# Mutating a helical minibinder against a MYM-type domain protein

The surface covered by this binder combines aromatic side chains, short strands and exposed arginines. It belongs to a MYM-type domain-containing protein from Gammaproteobacteria, and the 81-residue minibinder met it mainly through its first and second helices.

Target sequence: MRDHLYYRCAVCHRPPRGFCWLDPNREQPPERRRASFRRFCSRDCQDLYYQLQRKGVAMNRTDLEQKAAESVLGPLGDYVMQVGMDKGLGQYSKAEILGLVDTILEAYHRTLQELYKDEVPF

Starting binder: SEEIKMMLKMIRENLDFIQEMAEKNEDLEQLKKNLPQYGEMLDDFEKEAKDDPELQKIIKSHKKRLKKLQIRVDRLIKANQ

A model of the two together, with the target as the first chain:
């Protein structure tokens, strides 16, 4: 499986853009410095990552991903209630399924970014 | 190596986005701050790939593009003052 650290924003997992970070410590072995390379979708995510790196905050990425996945349940439930509890997923229209997907993805990415914000000590 | 090739592809993609953002006048000061990091990475790759002429050619092409983008971003910042 590909290493998704290079193909998704290091903070929120959206597609990366032209924002990056590389460990400025040139005394590290080149392989370790290359492994520090991170990409971001936005300046906001880049700035959050910079703040956490400067302060030495350790992040457990698996824990954050699990918390973000669990946080989808509330918005997902709200969306299902809006569509109606009287039909199953197999009865959803294409538009309703795409709305479900958008709800899940938006909540996941937003929560990952917010979890990083909550780790900034200021 | 194959790792360096992959990182050069990612740098190219980032430079594509930087060019697009510069054309839209977006985040010019942040772009200016970030562009030197790409130069440092390319310098490191050039040293590590000294025995690979194919990679040397790709790295030099990236360095030329980076220089043009740095000039473009500086001009856009000045024009917006």
């Amino acid at each position: 499986m590909r290493d998704h650290l290079y193909y998704r924003c290091a903070v929120c997992h959206r597609p990366p853009r032209g924002f990056c970070w590389l460990d400025p410590n040139r005394e590290q072995p080149p392989e370790r410095r290359r492994a520090s390379f991170r990409r971001f979708c936005s300046r906001d995510c880049q700035d959050l990552y910079y703040q956490l790196q400067r302060k030495g905050v350790a992040m457990n990425r698996t824990d954050l991903e699990q918390k973000a996945a669990e946080s989808v349940l509330g918005p997902l439930g709200d969306y299902v209630m809006q569509v109606g509890m009287d039909k199953g997923l197999g009865q959803y229209s294409k538009a309703e399924i795409l709305g479900l997907v958008d709800t899940i993805l938006e909540a996941y990415h937003r929560t990952l970014q917010e979890l990083y914000k909550d780790e900034v000590p200021f | 190596s194959e790792e360096i090739k992959m990182m050069l592809k990612m740098i190219r993609e980032n430079l594509d986005f930087i060019q697009e953002m510069a054309e839209k006048n977006e985040d010019l000061e942040q772009l200016k701050k970030n562009l030197p990091q790409y130069g440092e990475m390319l310098d490191d790759f050039e040293k590590e790939a000294k025995d690979d002429p194919e990679l040397q050619k790709i790295i030099k092409s990236h360095k030329k593009r980076l220089k043009k983008l740095q000039i473009r971003v500086d001009r856009l910042i000045k024009a917006n003052q």

All structures and binding outcomes here were computed, and none was measured. Each candidate was built on the best design so far and compared with it. Target residues are labeled as such; all others are the binder's.

## E26→K + N34→F + Y38→F

Loop residue E26 formed a salt bridge with target R17. In helix 2, N34 hydrogen-bonded to target Q46, while Y38 bonded to the backbone of target G18 and lay against target C20.

This candidate was predicted to bind less tightly and was dropped. It had no reliable pose, but the charge reversal or the removal of hydrogen-bonding groups could have been responsible.

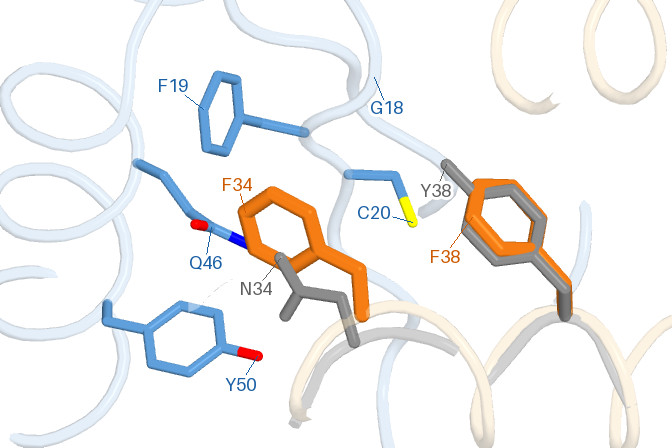
N34→F and Y38→F, laid onto the earlier pose near target G18, C20 and Q46, with old side chains gray, new ones orange and target residues blue. Here and below, any dashes link polar atoms that lie close in one sampled model; the discussion ignores those that don't recur across predictions.

## D44→Y

D44, in helix 2, formed salt bridges with target R26 and R33.

The computed effect was unfavorable, and the mutation was not kept. No dependable pose emerged. In this background, the ring apparently could not make up for the lost charge pairing.

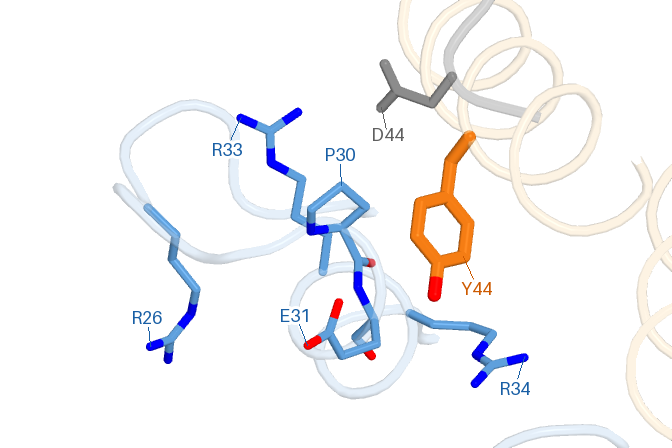
D44→Y beside target R26, P30, R33 and R34.

## M10→V + D44→Q + F45→Q + E48→Q

M10, in helix 1, rested on target Y6 and R39. D44 paired with target R26 and R33, while F45 packed against target R34 and E48 paired with its charge.

The combination was predicted to lower affinity and was rejected. Its placement was uncertain, though giving up acids and hydrophobic bulk together plausibly weakened its hold on the arginines.

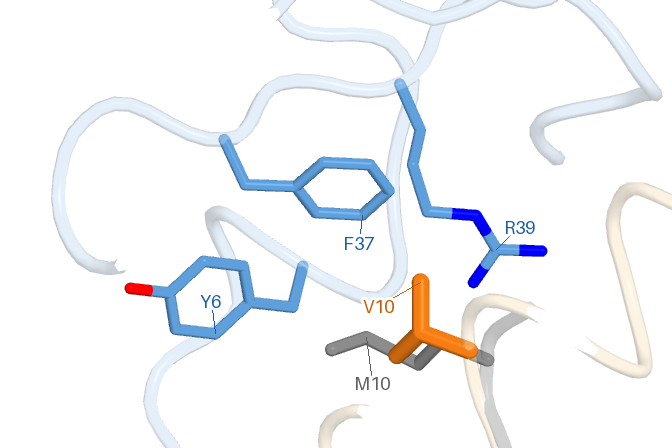
M10→V, laid onto the earlier pose near target Y6, F37 and R39.

## Q30→Y

Q30, early in helix 2, lay against target F19 and R43 and hydrogen-bonded to target Q46.

This candidate was expected to bind more tightly and became the best design so far. Y30 still contacted target F19 and R43, but now also packed against and hydrogen-bonded to target D47. A broad ring with a polar tip probably suited this mixed patch, even though E13 lost its salt bridge to target R39.

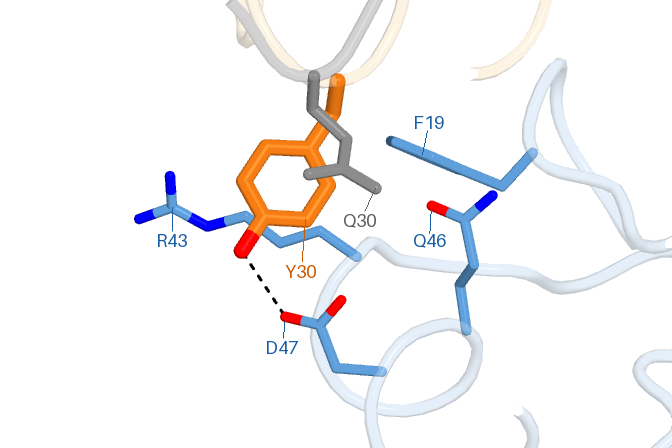
Q30→Y among target F19, R43, Q46 and D47.

## N14→D + D27→E + K33→Q

N14, in helix 1, touched target G18 and hydrogen-bonded to target R39. Loop residue D27 touched target F19 and paired with target R43. K33, in helix 2, had no stable partner.

The predicted effect was strongly favorable, and all three mutations were carried forward. D14 formed a salt bridge with target R39, E27 added packing against target R43, and Q33 grazed target Q46 and Y50. E13 regained its salt bridge while E26 lost its own. A more negative binder probably complemented the arginines better, although no mutation could be credited individually.

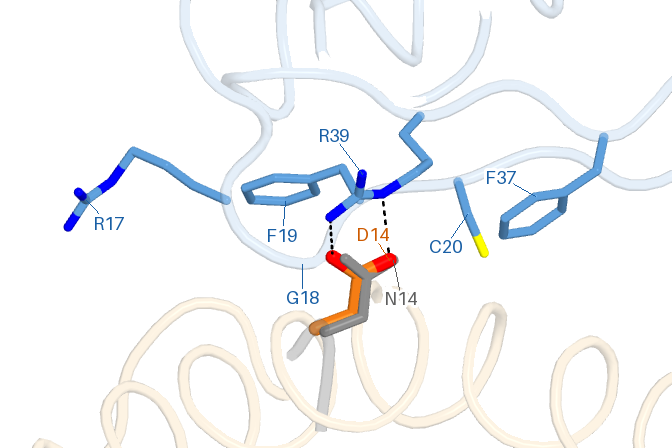
N14→D near target G18 and R39.

## E27→D + Q37→I + Y38→E + E40→A

E27 contacted target F19 and R43. In helix 2, Q37 lay across target C20, W21 and L22, hydrogen-bonding to target Y50 and the target L22 backbone. Y38 touched target C20 and F37, and E40 paired with target R26 and R33.

The set was modeled as affinity-preserving and was not adopted. I37 gave up the hydrogen bonds but reached target F37, which E38 no longer touched. D27 kept only its salt bridge, and A40 had none. Better hydrophobic packing at position 37 may have offset the losses.

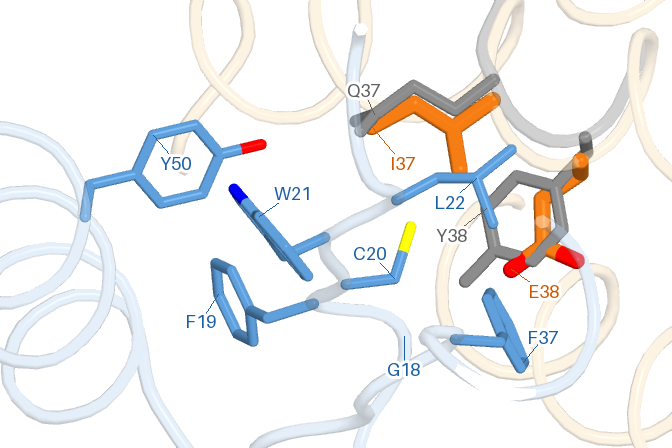
Q37→I and Y38→E near target C20, W21, L22 and F37.

## M10→L + D14→W + Q37→F + M41→I

M10 contacted target Y6, Y7 and R39, and D14 paired with target R39. Q37 covered target C20 through L22, while M41, in helix 2, rested on target L22 and F37.

Predicted binding was much weaker, and the candidate was discarded without a credible pose. Replacing the acid beside target G18 and R39 with bulky tryptophan was one plausible cause.

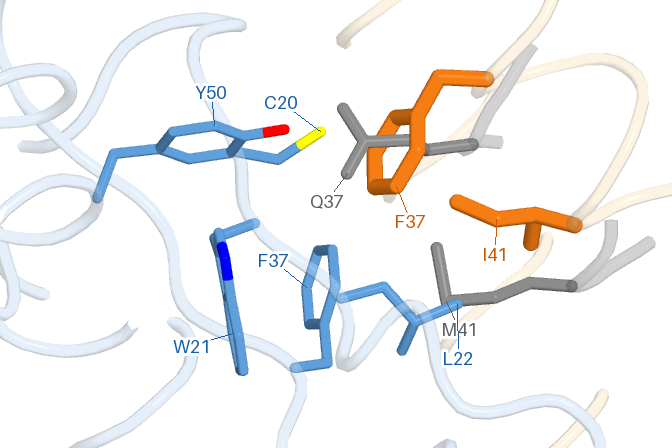
Q37→F and M41→I near target C20, W21, L22 and F37.

## F17→D

F17, in helix 1, leaned against target R17.

The computed effect was neutral, so F17 stayed. D17 touched the same arginine without forming a salt bridge, suggesting that this contact did not require a ring.

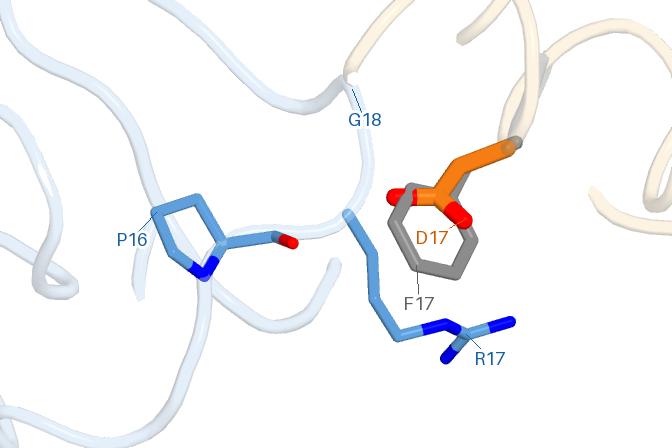
F17→D beside target P16, R17 and G18.

## E3→D + M21→V + Q33→F + N34→V

In helix 1, E3 paired with target R34 and M21 touched target F19. Q33 brushed target Q46 and Y50, while N34 contacted target C20 and hydrogen-bonded to target Q46.

These mutations were predicted to lower affinity sharply and were rejected. The binder could not be placed with confidence. Shorter side chains at positions 3 and 21, or the loss of the N34 amide, may have contributed.

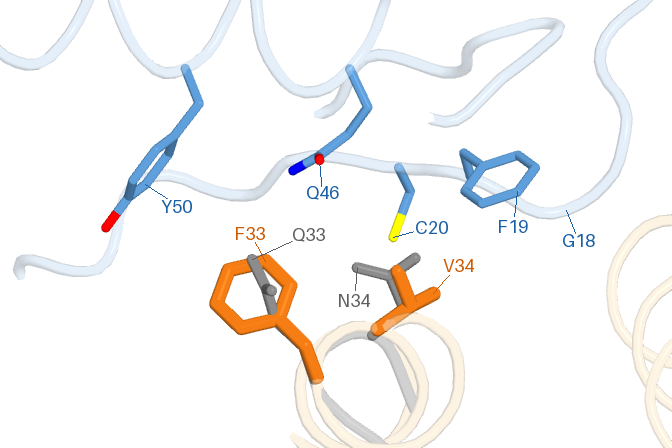
N34→V and Q33→F near target C20, Q46 and Y50.

## E13→N + Y30→F + E40→R

E13, in helix 1, paired with target R39, Y30 hydrogen-bonded to target D47, and E40 paired with target R26 and R33.

This candidate was expected to bind more weakly and was set aside. N13 had no lasting contact, F30 retained the packing but lacked the hydrogen bond, and R40 only skimmed target L22. Both the missing hydroxyl and the shift toward positive charge could have hurt.

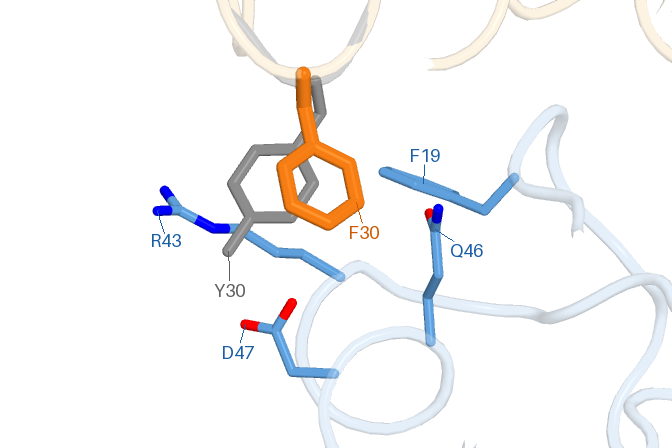
Y30→F among target F19, R43, Q46 and D47.

## F17→Y + M21→E + N34→V + Q37→L

F17 touched target R17, and M21 touched target F19. N34 and Q37 packed along the target strand around C20 and hydrogen-bonded to target Q46 and Y50, respectively.

The modeled effect was strongly unfavorable, and nothing was kept. Y17 preserved its contact, but E21 disengaged, V34 made only glancing contacts, and L37 retained just target C20. Y30 also lost target D47, suggesting that the central interface had loosened.

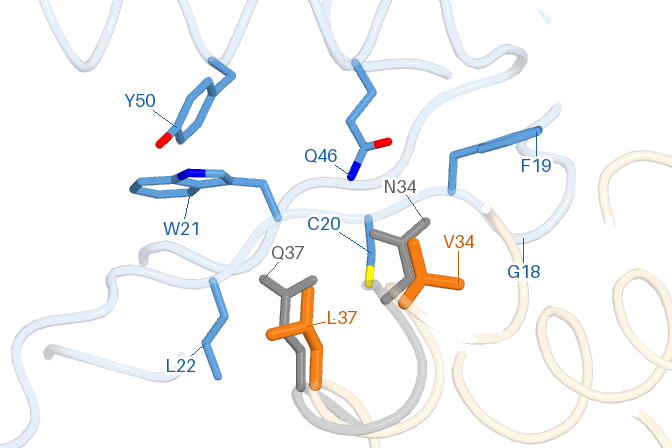
Q37→L and N34→V near target C20, W21, L22 and Q46.

## E13→K + F17→L + I18→P + Y38→N

E13 paired with target R39. F17 and I18, in helix 1, lay on target R17 and G18, respectively, and Y38 contacted target C20 and F37.

The set was computed to be strongly affinity-lowering and was dropped. No trustworthy pose was found. Proline could have disrupted the helix, and lysine could have repelled the target arginine.

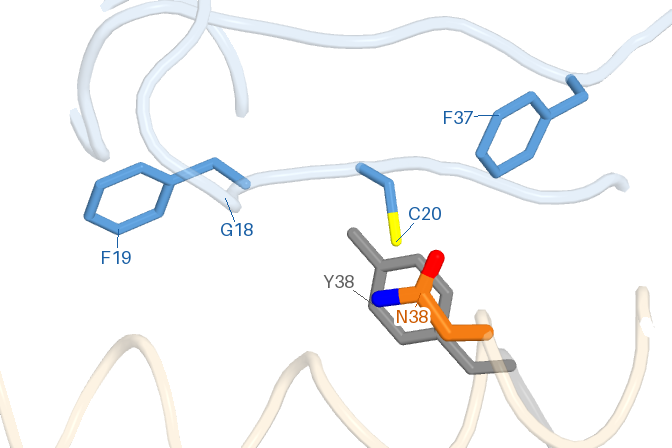
Y38→N near target G18, C20 and F37.

## M10→Q

M10 packed against target Y6, Y7 and R39.

This candidate was predicted to bind about as tightly, and M10 remained. Q10 lost target Y7 but retained the other contacts, so a polar side chain of similar length appeared sufficient.

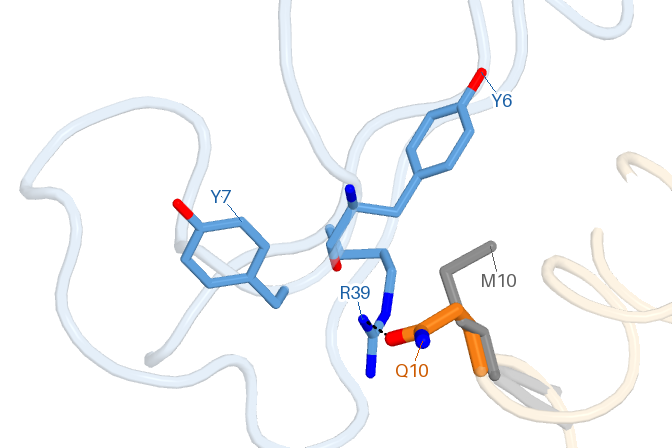
M10→Q beside target Y6, Y7 and R39.

## D44→T

In the best design so far, D44 only grazed target P30 and R33.

The predicted effect was neutral, and the mutation was not adopted. T44 rested on target P30, and M41 gained contact with target R34. With its earlier salt bridges already absent, the aspartate probably had little left to lose.

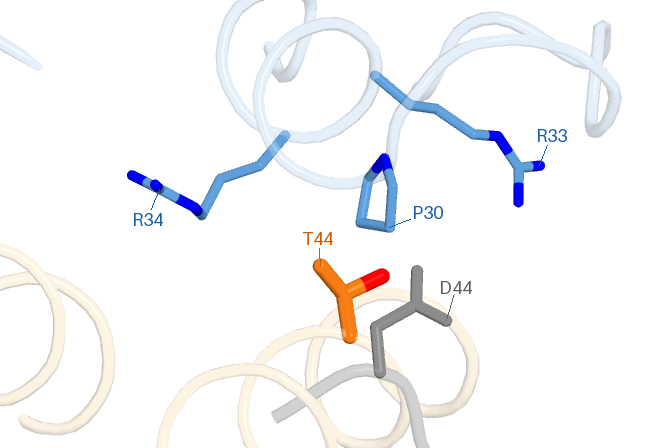
D44→T near target P30, R33 and R34.

## E3→Y + F17→D + Q37→I + D44→Y

E3 paired with target R34, and F17 touched target R17. Q37 packed and hydrogen-bonded around target C20 through L22, while D44 lay loosely by target P30 and R33.

The combination was modeled as affinity-enhancing and became the best design so far. Y3 packed against and hydrogen-bonded to target R34, D17 stayed on target R17, and I37 extended the packing to target F37. Y44 covered target P30, R33 and R34 and hydrogen-bonded to target R33.

Tyrosine rings can lie against arginine side chains, which may have helped, though the credit could not be divided. D44→Y had fared worse alone in the starting design, where it replaced an aspartate engaged in salt bridges. Its value therefore seemed to depend on context.

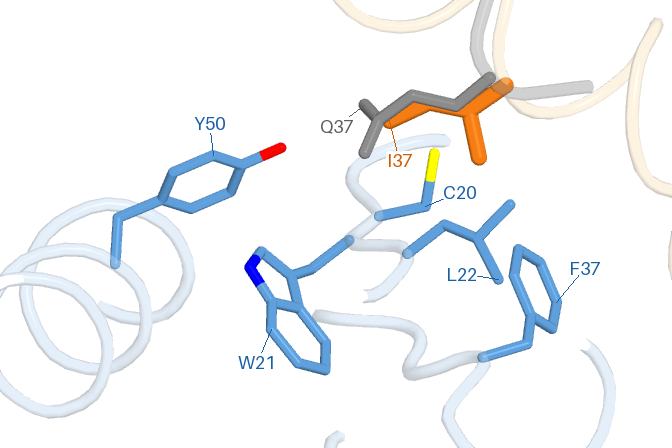
Q37→I against target C20, W21, L22 and F37.

## M7→I + D14→Q + I18→L

M7, in helix 1, contacted target Y6 and F37. D14 paired with target R39, and both D14 and I18 touched target G18.

This candidate was expected to bind far less tightly and was rejected. It lacked a reliable pose, but neutralizing D14 or reshaping the hydrophobic side chains could have unseated helix 1.

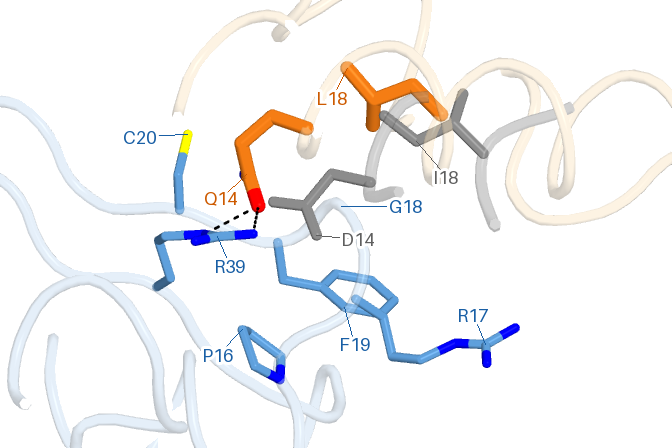
D14→Q and I18→L near target G18 and R39.

## I37→Y + Y38→S + Y44→G

I37 and Y38 both contacted target C20 and F37, with I37 also covering target W21 and L22. Y44 lay over target P30, R33 and R34.

The computed effect was strongly unfavorable, and the set was discarded. Y37 no longer reached target F37, S38 and G44 made only faint contacts, and Y3 lost target R34. Reduced packing was a likely cause, and glycine may also have destabilized helix 2.

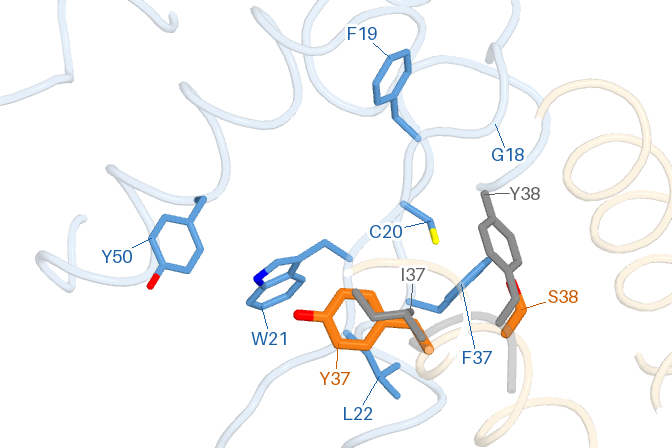
I37→Y and Y38→S near target C20, W21, L22 and F37.

## D17→F + Y30→Q + Y44→D

D17 touched target R17. Y30 spanned target F19, R43, Q46 and D47, and Y44 covered target P30, R33 and R34.

Restoring these starting residues was predicted to lower affinity, so they were not kept. F17 held its contact, Q30 hydrogen-bonded to target R43 but lost target D47, and D44 scarcely reached the target. Y3 again lost target R34. Since the exchange at position 17 had been neutral alone, removing the tyrosines was the likelier cause.

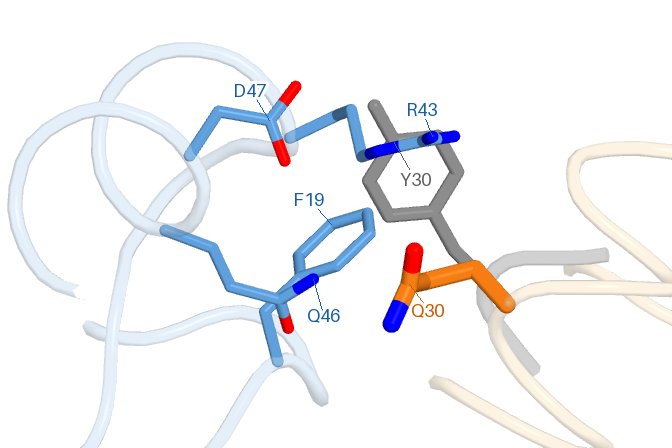
Y30→Q among target F19, R43, Q46 and D47.

## The resulting design

The best design overall carried E3→Y + N14→D + F17→D + D27→E + Q30→Y + K33→Q + Q37→I + D44→Y. It had a confidently modeled interface and was predicted to bind far more tightly than the starting binder.

Final binder: SEYIKMMLKMIREDLDDIQEMAEKNEELEYLKQNLPIYGEMLDYFEKEAKDDPELQKIIKSHKKRLKKLQIRVDRLIKANQ

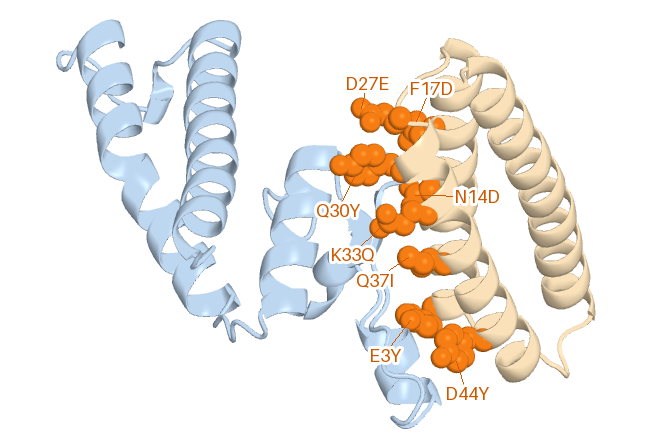
The whole final complex, with the target pale blue, the binder pale orange and side chains that differ from the start as orange spheres.

## What this target wants from a binder

The predictions favored acids facing the target's arginines: D14 at target R39 and E27 at target R43, with E40 and E48 retaining their salt bridges. They also favored tyrosine at position 30, the only gain isolated to one mutation, where the ring packed and the hydroxyl reached target D47. Tyrosines at positions 3 and 44 suited target R33 and R34 in combination with other mutations.

Across target C20, L22 and F37, the favored arrangement was hydrophobic packing by I37, Y38 and M41, flanked by hydrogen bonds from Q33 and N34. M7 and M21 covered target aromatics, while position 10 tolerated glutamine and position 17 accepted either phenylalanine or aspartate.

The predictions disfavored candidates that turned interface acids into bases, removed the D14 charge or the N34 amide, or put proline or glycine into the binding helices. Those warnings came from combined mutations, so they apply less certainly to any single substitution.